The problem at this site on the putative oxidoreductase YusZ is one of mixed chemistry. Greasy side chains on helices and strands lie beside polar groups and loop backbone, so a binder has to cover the former without leaving the latter short of hydrogen-bond partners. All structures and binding outcomes here are computer predictions, not measurements.

The target sequence is: MNNAGYGLFGCVEDVSIEDFKKQFETNFFGIIRLIQHVAPIMRNQGAGFIVNISSIAGRIGFPASPAYISSKFALEGLSESLRYELDPFGVKTIIIEPGVIKTSFFSSMKIVEPKQDSPYKDITAKVISGVKMMSEMGTEPSEVAKMVVKSIHDKVPLPRYIVGTDAAMFLEAKKMKTDLEFENYLKKELFSE

The starting 63-residue minibinder is: MDTEDMTEEELKEVAKQAFLTYENGIISKEIVLAILDELEKGADGSMKSLLKLLEFFRKKINQ

The two are predicted to dock like this:
């Protein structure tokens, strides 16, 4: 079996409903099934950690990846809800939010080619090029692993841990800017215009 | 932060969860192997049960 945790890329009109569903099966429903298996055990023990590996894509709606974005936003919401449910039992729910991970993220990308007459060829190409450029400065898998271990070792674990310079930069920009200012910032970063 | 203050049982639990997450296709091979490497750094030499578990998971992941 190959590894999963893939990112599906393609604009909404170019991506089939079946490919959308596949993205959610891996990145969302797969996690729910794991939680349903382990949470009763941890709850009965009165201790435990559930660590969900999300993404900057769970906080920011980047273009031409709506299936991946949606699945990670759903995971963020699930994790927030779950934290309230499990905290009374001493079980901590933690979200890890990496940016672009060098080899593993890019190698796990699935790109849906735009249809021949798709109006989205240019934006899709620009987004793929931007992600490739960001992956050259991307987060090493060891940095993600260090943060996972830190998060469960912290005496009072935070709900979220951000990993990577790109993630920190985009999330800080989103925090400090209005919605329209951030849209303009993101267009500039992704499209170089 | 280092793993050196974690108990052997805590380190083993993290390893088991990482492997299960990988096995269900939620995280990549590179991420799970990196997590196992970090856990090994936190182990002292007396944690033989942990080290054996990490070796077993690495073999399964690399098959």
């Amino acid at each position: 079996m190959n590894n999963a945790g893939y990112g599906l890329f393609g604009c909404v009109e170019d991506v089939s409903i079946e490919d959308f569903k596949k993205q959610f099966e891996t990145n969302f429903f797969g996690i729910i099934r794991l939680i349903q298996h382990v949470a009763p055990i941890m709850r009965n023990q009165g201790a435990g950690f559930i660590v969900n590996i999300s993404s900057i894509a769970g906080r920011i709606g980047f273009p031409a990846s709506p299936a991946y974005i949606s699945s990670k936003f759903a995971l963020e919401g699930l994790s927030e809800s779950l934290r309230y449910e499990l905290d009374p039992f001493g079980v901590k729910t933690i979200i890890i939010e990496p940016g672009v991970i060098k080899t593993s993220f890019f190698s796990s990308m699935k790109i849906v080619e735009p249809k021949q007459d798709s109006p989205y060829k240019d934006i899709t190409a620009k987004v793929i090029s931007g992600v490739k450029m960001m992956s050259e400065m991307g987060t090493e898998p060891s940095e993600v692993a260090k943060m996972v271990v830190k998060s469960i070792h912290d005496k009072v674990p935070l709900p979220r841990y951000i990993v990577g310079t790109d993630a920190a930069m985009f999330l800080e920009a989103k925090k400090m800017k209005t919605d329209l200012e951030f849209e303009n910032y993101l267009k500039k970063e992704l499209f170089s215009e | 932060m280092d793993t050196e203050d974690m108990t052997e049982e805590e380190l083993k639990e993290v390893a088991k969860q990482a492997f299960l997450t990988y096995e269900n296709g939620i995280i990549s091979k590179e991420i799970v192997l990196a997590i196992l490497d970090e856990l090994e750094k936190g182990a002292d030499g007396s944690m033989k049960s942990l080290l054996k578990l990490l070796e077993f998971f690495r073999k399964k992941i690399n098959q």

The starting design is the first lead, and each mutant is built on the current lead. Residues belong to the binder unless marked as the target's.

### Tyr22→Lys + Ile27→Val

Tyr22, on helix 1, grazes target Asn3, while Ile27, in the following loop, packs against target Ile53. This mutant's predicted binding falls far below the current lead's. It has no reliable modelled arrangement, so neither the lost ring nor the shorter loop side chain can be singled out.

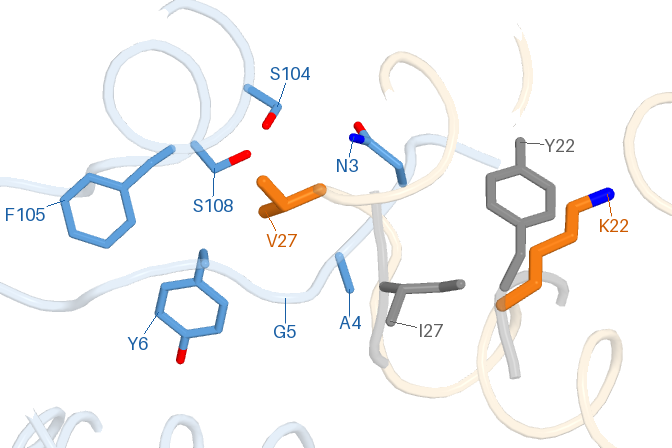
Tyr22→Lys + Ile27→Val overlaid on the earlier pose near target Asn3, Gly5 and Phe105, with old side chains gray, new ones orange and target residues blue. Here and below, any dashes link polar atoms that lie close in one sampled model; the text counts only contacts that most of the models share.

### Leu20→Met + Gly42→Ala

Leu20, on helix 1, only brushes target Leu34, and Gly42, on helix 2, has no consistent contact. Predicted binding is superior, and the pair becomes the current lead. Met20 now packs against target Leu34, taking over from Asn24, and Ala42 grazes target Val149. Methionine's reach and alanine's helix preference could both help, but their effects are not separated.

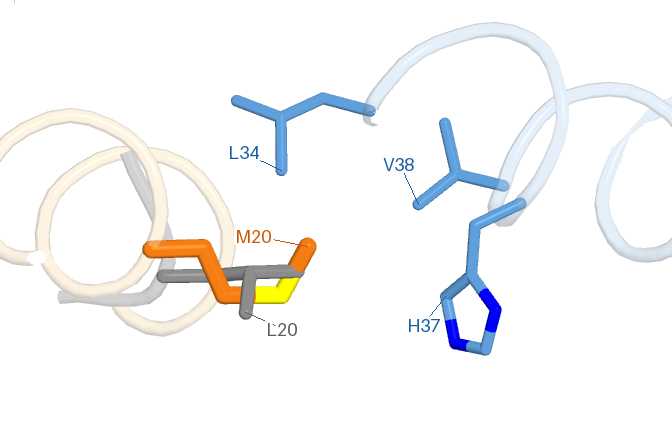
Leu20→Met beside target Leu34, His37 and Val38.

### Ile27→Leu + Ile35→Val

Ile27 rests on target Ile53, and Ile35, on helix 2, on target Ala145. The prediction suggests poorer binding. Both replacements keep those partners, but Ile31 loses target Pro141 and Val144. Even conservative swaps may disturb a neighbour's packing.

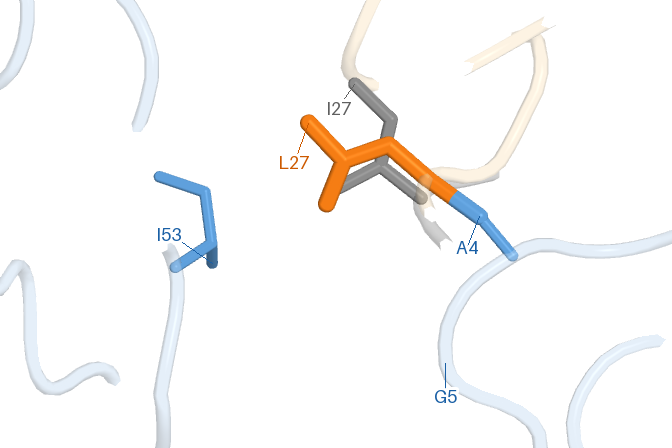
Ile27→Leu near target Ala4, Gly5 and Ile53.

### Glu38→Met

Glu38, on helix 2, lies against target Ala145 and Lys146. The predicted consequence is greatly weakened binding. The model cannot place this mutant with confidence. A carboxylate near lysine may be favorable, although the lead shows packing there and no salt bridge.

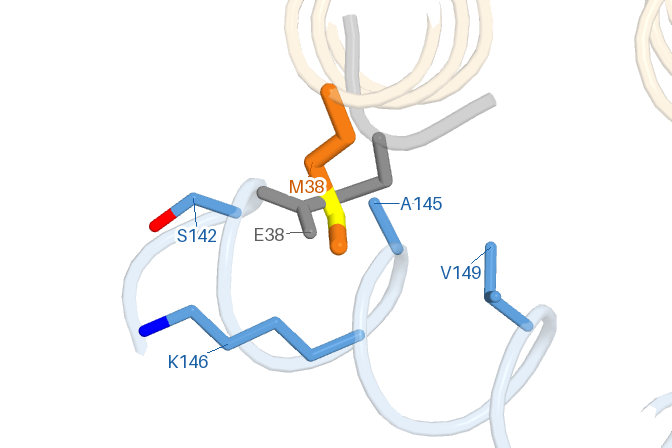
Glu38→Met near target Ala145, Lys146 and Val149.

### Glu10→Leu + Ile26→Met

Glu10, on helix 1, skims target Phe49, and loop residue Ile26 sits on target Thr26, Gly30 and Ile31. The model flags this mutant as probably much looser than the current lead. Leu10 packs against target Phe49, but Met26 loses target Thr26. Met6 also leaves target Ile152 and His153, and Ile31 leaves target Ile101. Either mutation could be responsible.

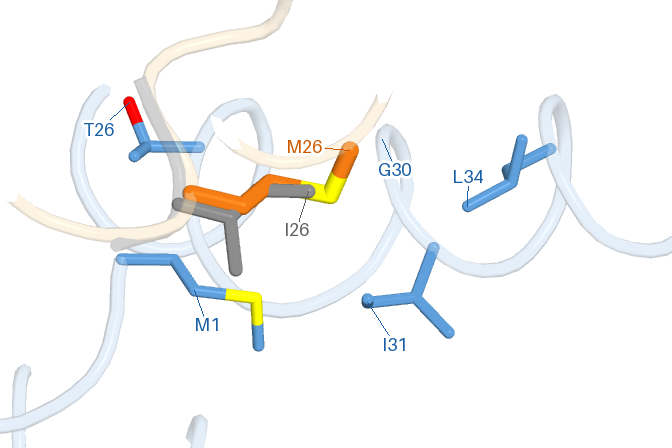
Ile26→Met among target Thr26, Gly30, Ile31 and Leu34.

### Glu30→His

Glu30, on helix 2, hydrogen-bonds to target Ser104 and packs against target Pro141. With histidine here, engagement is expected to be impaired. His30 touches target Thr103 and Pro141 but makes no hydrogen bond to the serine. A carboxylate may suit this polar edge better than a ring.

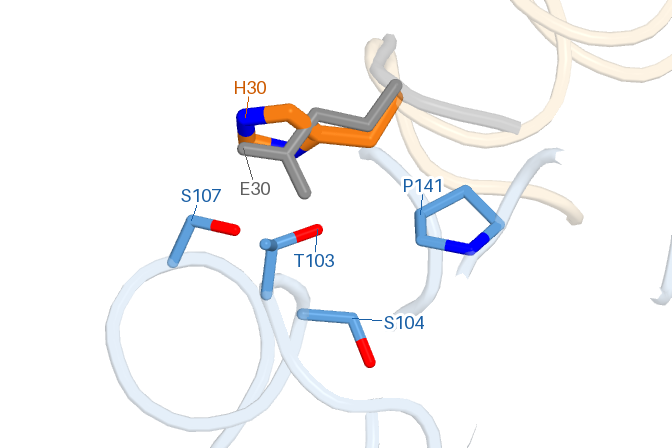
Glu30→His near target Thr103, Ser104 and Pro141.

### Gly25→Phe + Glu38→Trp

Gly25, in the loop, forms a backbone-to-backbone hydrogen bond with target Gly5, and Glu38 meets target Ala145 and Lys146. In the prediction, this mutant badly underperforms the current lead. No dependable complex emerges. Phenylalanine could crowd the close backbone approach, but losing Glu38 was already costly by itself.

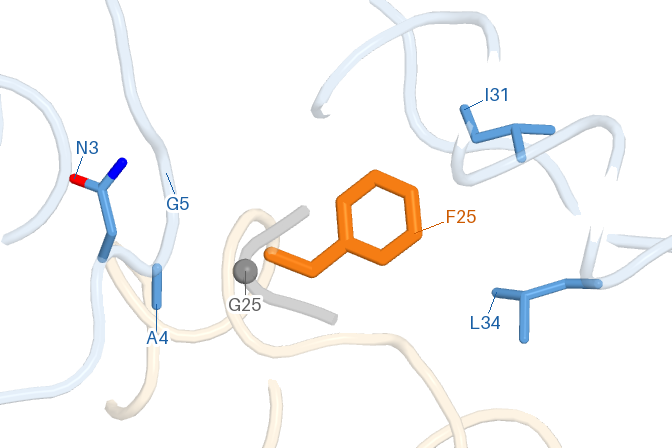
Gly25→Phe overlaid on the earlier pose near target Asn3, Ala4 and Gly5.

### Ile27→Gln + Ser28→Leu

Ile27 contacts target Ile53, and its neighbour Ser28 contacts target Ala4. Set against the current lead, predicted binding is far inferior. The binder shifts, Gln27 moves to target Ile101 and Phe105, and Leu28 finds no lasting partner. Swapping greasy and polar character at these adjacent positions plausibly unseats the loop.

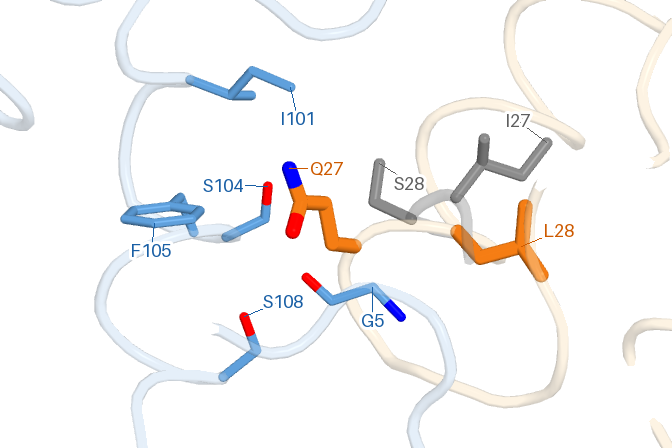
Ile27→Gln + Ser28→Leu near target Gly5, Ile101 and Phe105, with the old binder overlaid on the new pose.

### Glu10→Met

Glu10 makes only glancing contact with target Phe49. The computation suggests better binding, so this mutant becomes the current lead. Met10 packs against the ring, where a flexible nonpolar chain probably fits better than a charge. Leucine also reached that ring, but its own effect is unknown because it came with Ile26→Met.

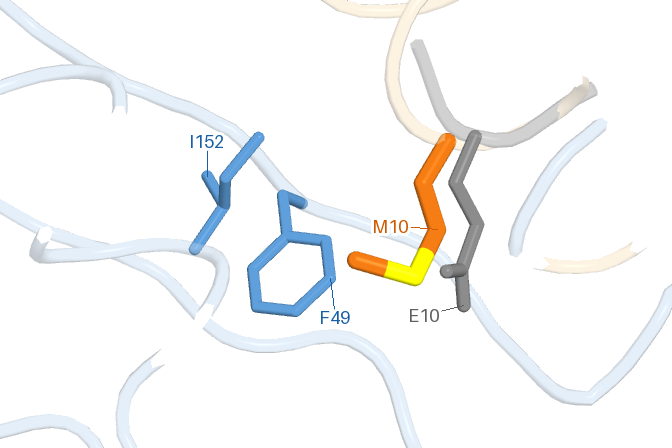
Glu10→Met beside target Phe49 and Ile152.

### Met10→Val

Met10 now rests on target Phe49. The modelled consequence of valine is much weaker binding. Val10 still touches the ring, so the contacts alone do not explain the drop. Its shorter reach and lower helix preference are possible causes.

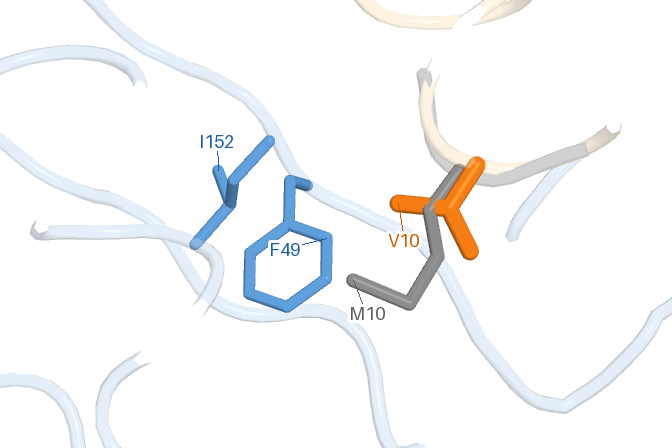
Met10→Val beside target Phe49 and Ile152.

### Glu4→Ser

Glu4, near the start of helix 1, has no regular partner on the target. This mutant is predicted to be about indistinguishable from the current lead, which stays. Ser4 makes no lasting contact either, as expected for a position outside the interface.

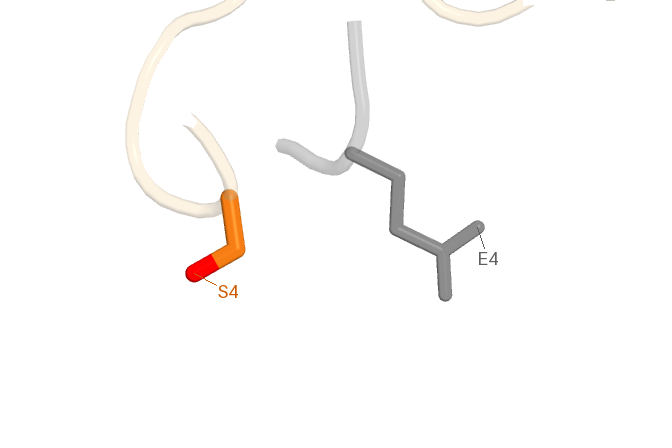
Glu4→Ser, with the old binder overlaid on the new pose and no target residue close enough to draw.

### Glu13→Ser + Glu30→Asp

Glu13, on helix 1, packs against target Met42, and Glu30 against target Pro141, with no hydrogen bond to target Ser104 in this lead. Engagement is expected to be enhanced, and the pair becomes the current lead.

Ser13 just brushes target Met42 and Phe49, while Asp30 keeps the proline contact and the negative charge. Met10 gains target His153, and Leu39 gains target Val149. The shorter side chains may let both helices settle closer, though neither mutation is tested alone.

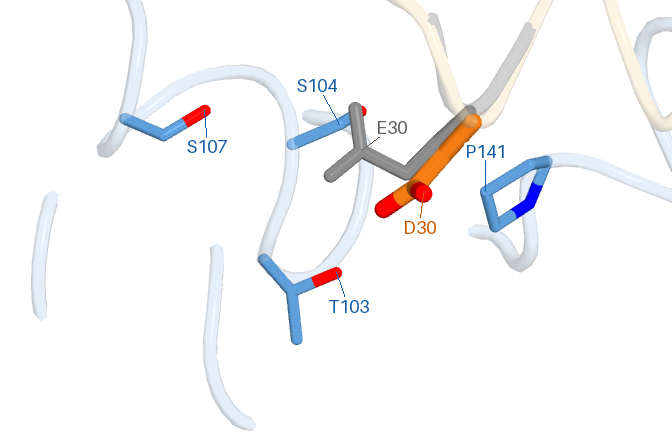
Glu30→Asp near target Thr103, Ser104 and Pro141.

### Tyr22→Asn

In this lead, Tyr22 lightly touches target Asn2. The mutant underperforms the current lead in predicted binding. Asn22 grazes target Ala4, and Met10 loses target His153. With so little direct contact, the ring may matter mainly by supporting the binder's shape, which would also fit the earlier result involving lysine.

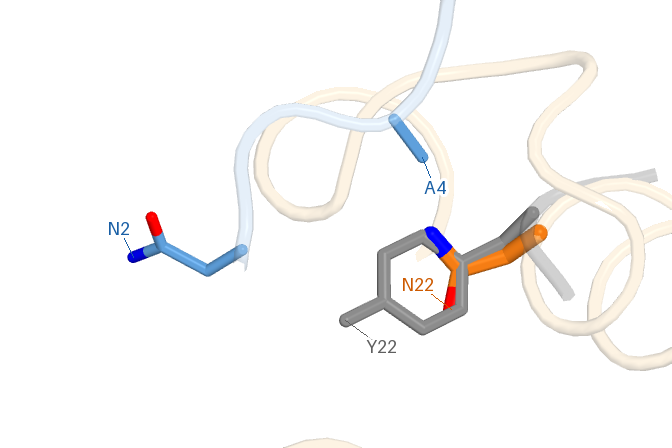
Tyr22→Asn near target Asn2 and Ala4.

### Leu39→Gln

Leu39, on helix 2, packs against target Val149. Compared with the current lead, computed binding is inferior. Gln39 only skims target Val149 and Ile152, Met10 loses target Ile152 and His153, and Gly25 loses its backbone hydrogen bond. An amide probably suits this greasy patch poorly, loosening the fit elsewhere too.

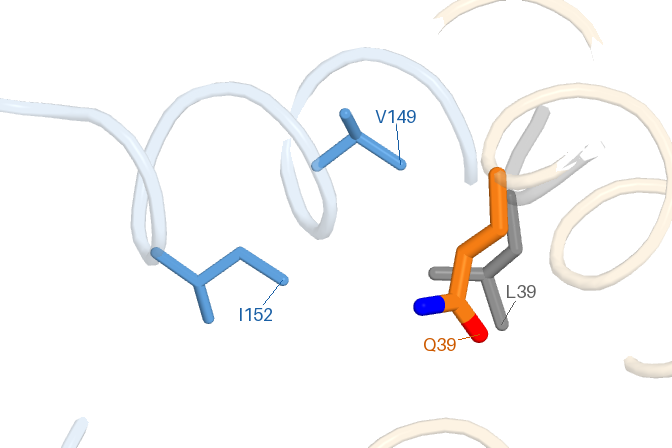
Leu39→Gln beside target Val149 and Ile152.

### Ala34→Glu + Glu38→Asp

On helix 2, Ala34 sits against target Pro141, and Glu38 against target Ala145 and Lys146. The prediction suggests far poorer binding. The binder's placement becomes uncertain. Glu34 may be too bulky and charged for its spot, or Asp38 too short, and the pair cannot tell us which.

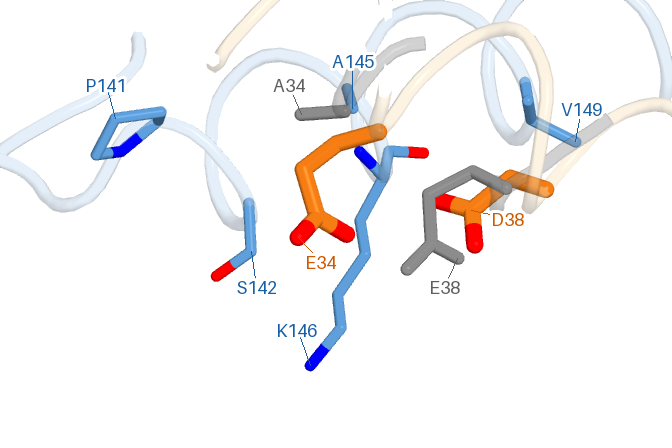
Ala34→Glu + Glu38→Asp near target Pro141, Ala145 and Lys146.

### Glu38→Tyr

Glu38 again starts against target Ala145 and Lys146. The predicted consequence is sharply weakened binding. Tyr38 keeps both partners and adds target Ser142, so lost contacts are not the explanation. Taking methionine, tryptophan and aspartate into account, this position may need both glutamate's charge and its length.

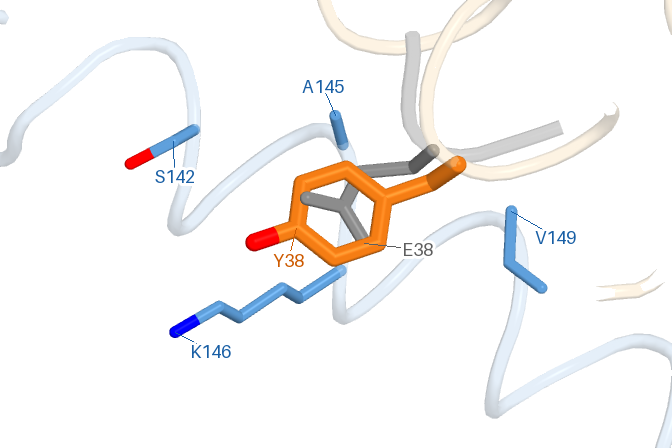
Glu38→Tyr near target Ser142, Ala145 and Lys146.

### The overall best design

The best design carries Glu10→Met + Glu13→Ser + Leu20→Met + Glu30→Asp + Gly42→Ala. It is predicted to bind far better than the starting design, with a confidently modelled interface.

Its sequence is: MDTEDMTEEMLKSVAKQAFMTYENGIISKDIVLAILDELEKAADGSMKSLLKLLEFFRKKINQ

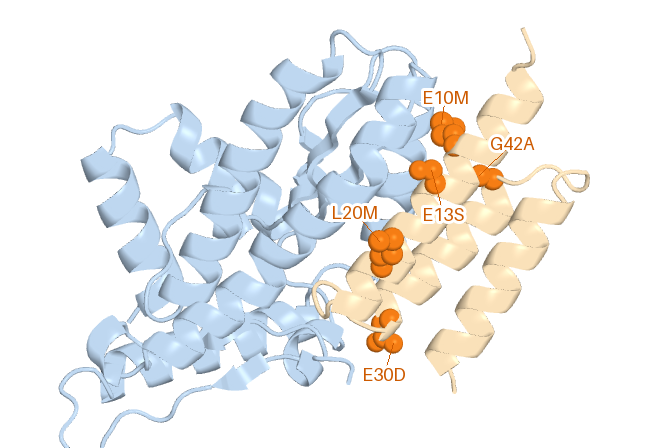
The final complex, with the target pale blue, the binder pale orange and side chains that differ from the start as orange spheres.

### What this target wants

On helix 1, the predictions favor methionine at position 10, covering target Phe49, Ile152 and His153. They also favor Met20 against target Leu34 and a small Ser13, though each arrived with another mutation. Val14 on target Ile152 and Gln17, hydrogen-bonded to the backbone of target Phe49 and Val51, support the interface but were never varied.

In the loop, they favor keeping Gly25 against the backbone of target Gly5, Ile26 on target Thr26 and Ile31, and Ile27 on target Ile53, although all the evidence comes from paired mutations.

On helix 2, they favor nonpolar Ile31, Ala34, Ile35 and Leu39 along the target helix from Pro141 to Val149, with an acidic residue at 30 and glutamate at 38 beside target Lys146.

The clearest things to avoid, each predicted to hurt by itself, are valine at 10, asparagine at 22, histidine at 30, methionine or tyrosine at 38, and glutamine at 39.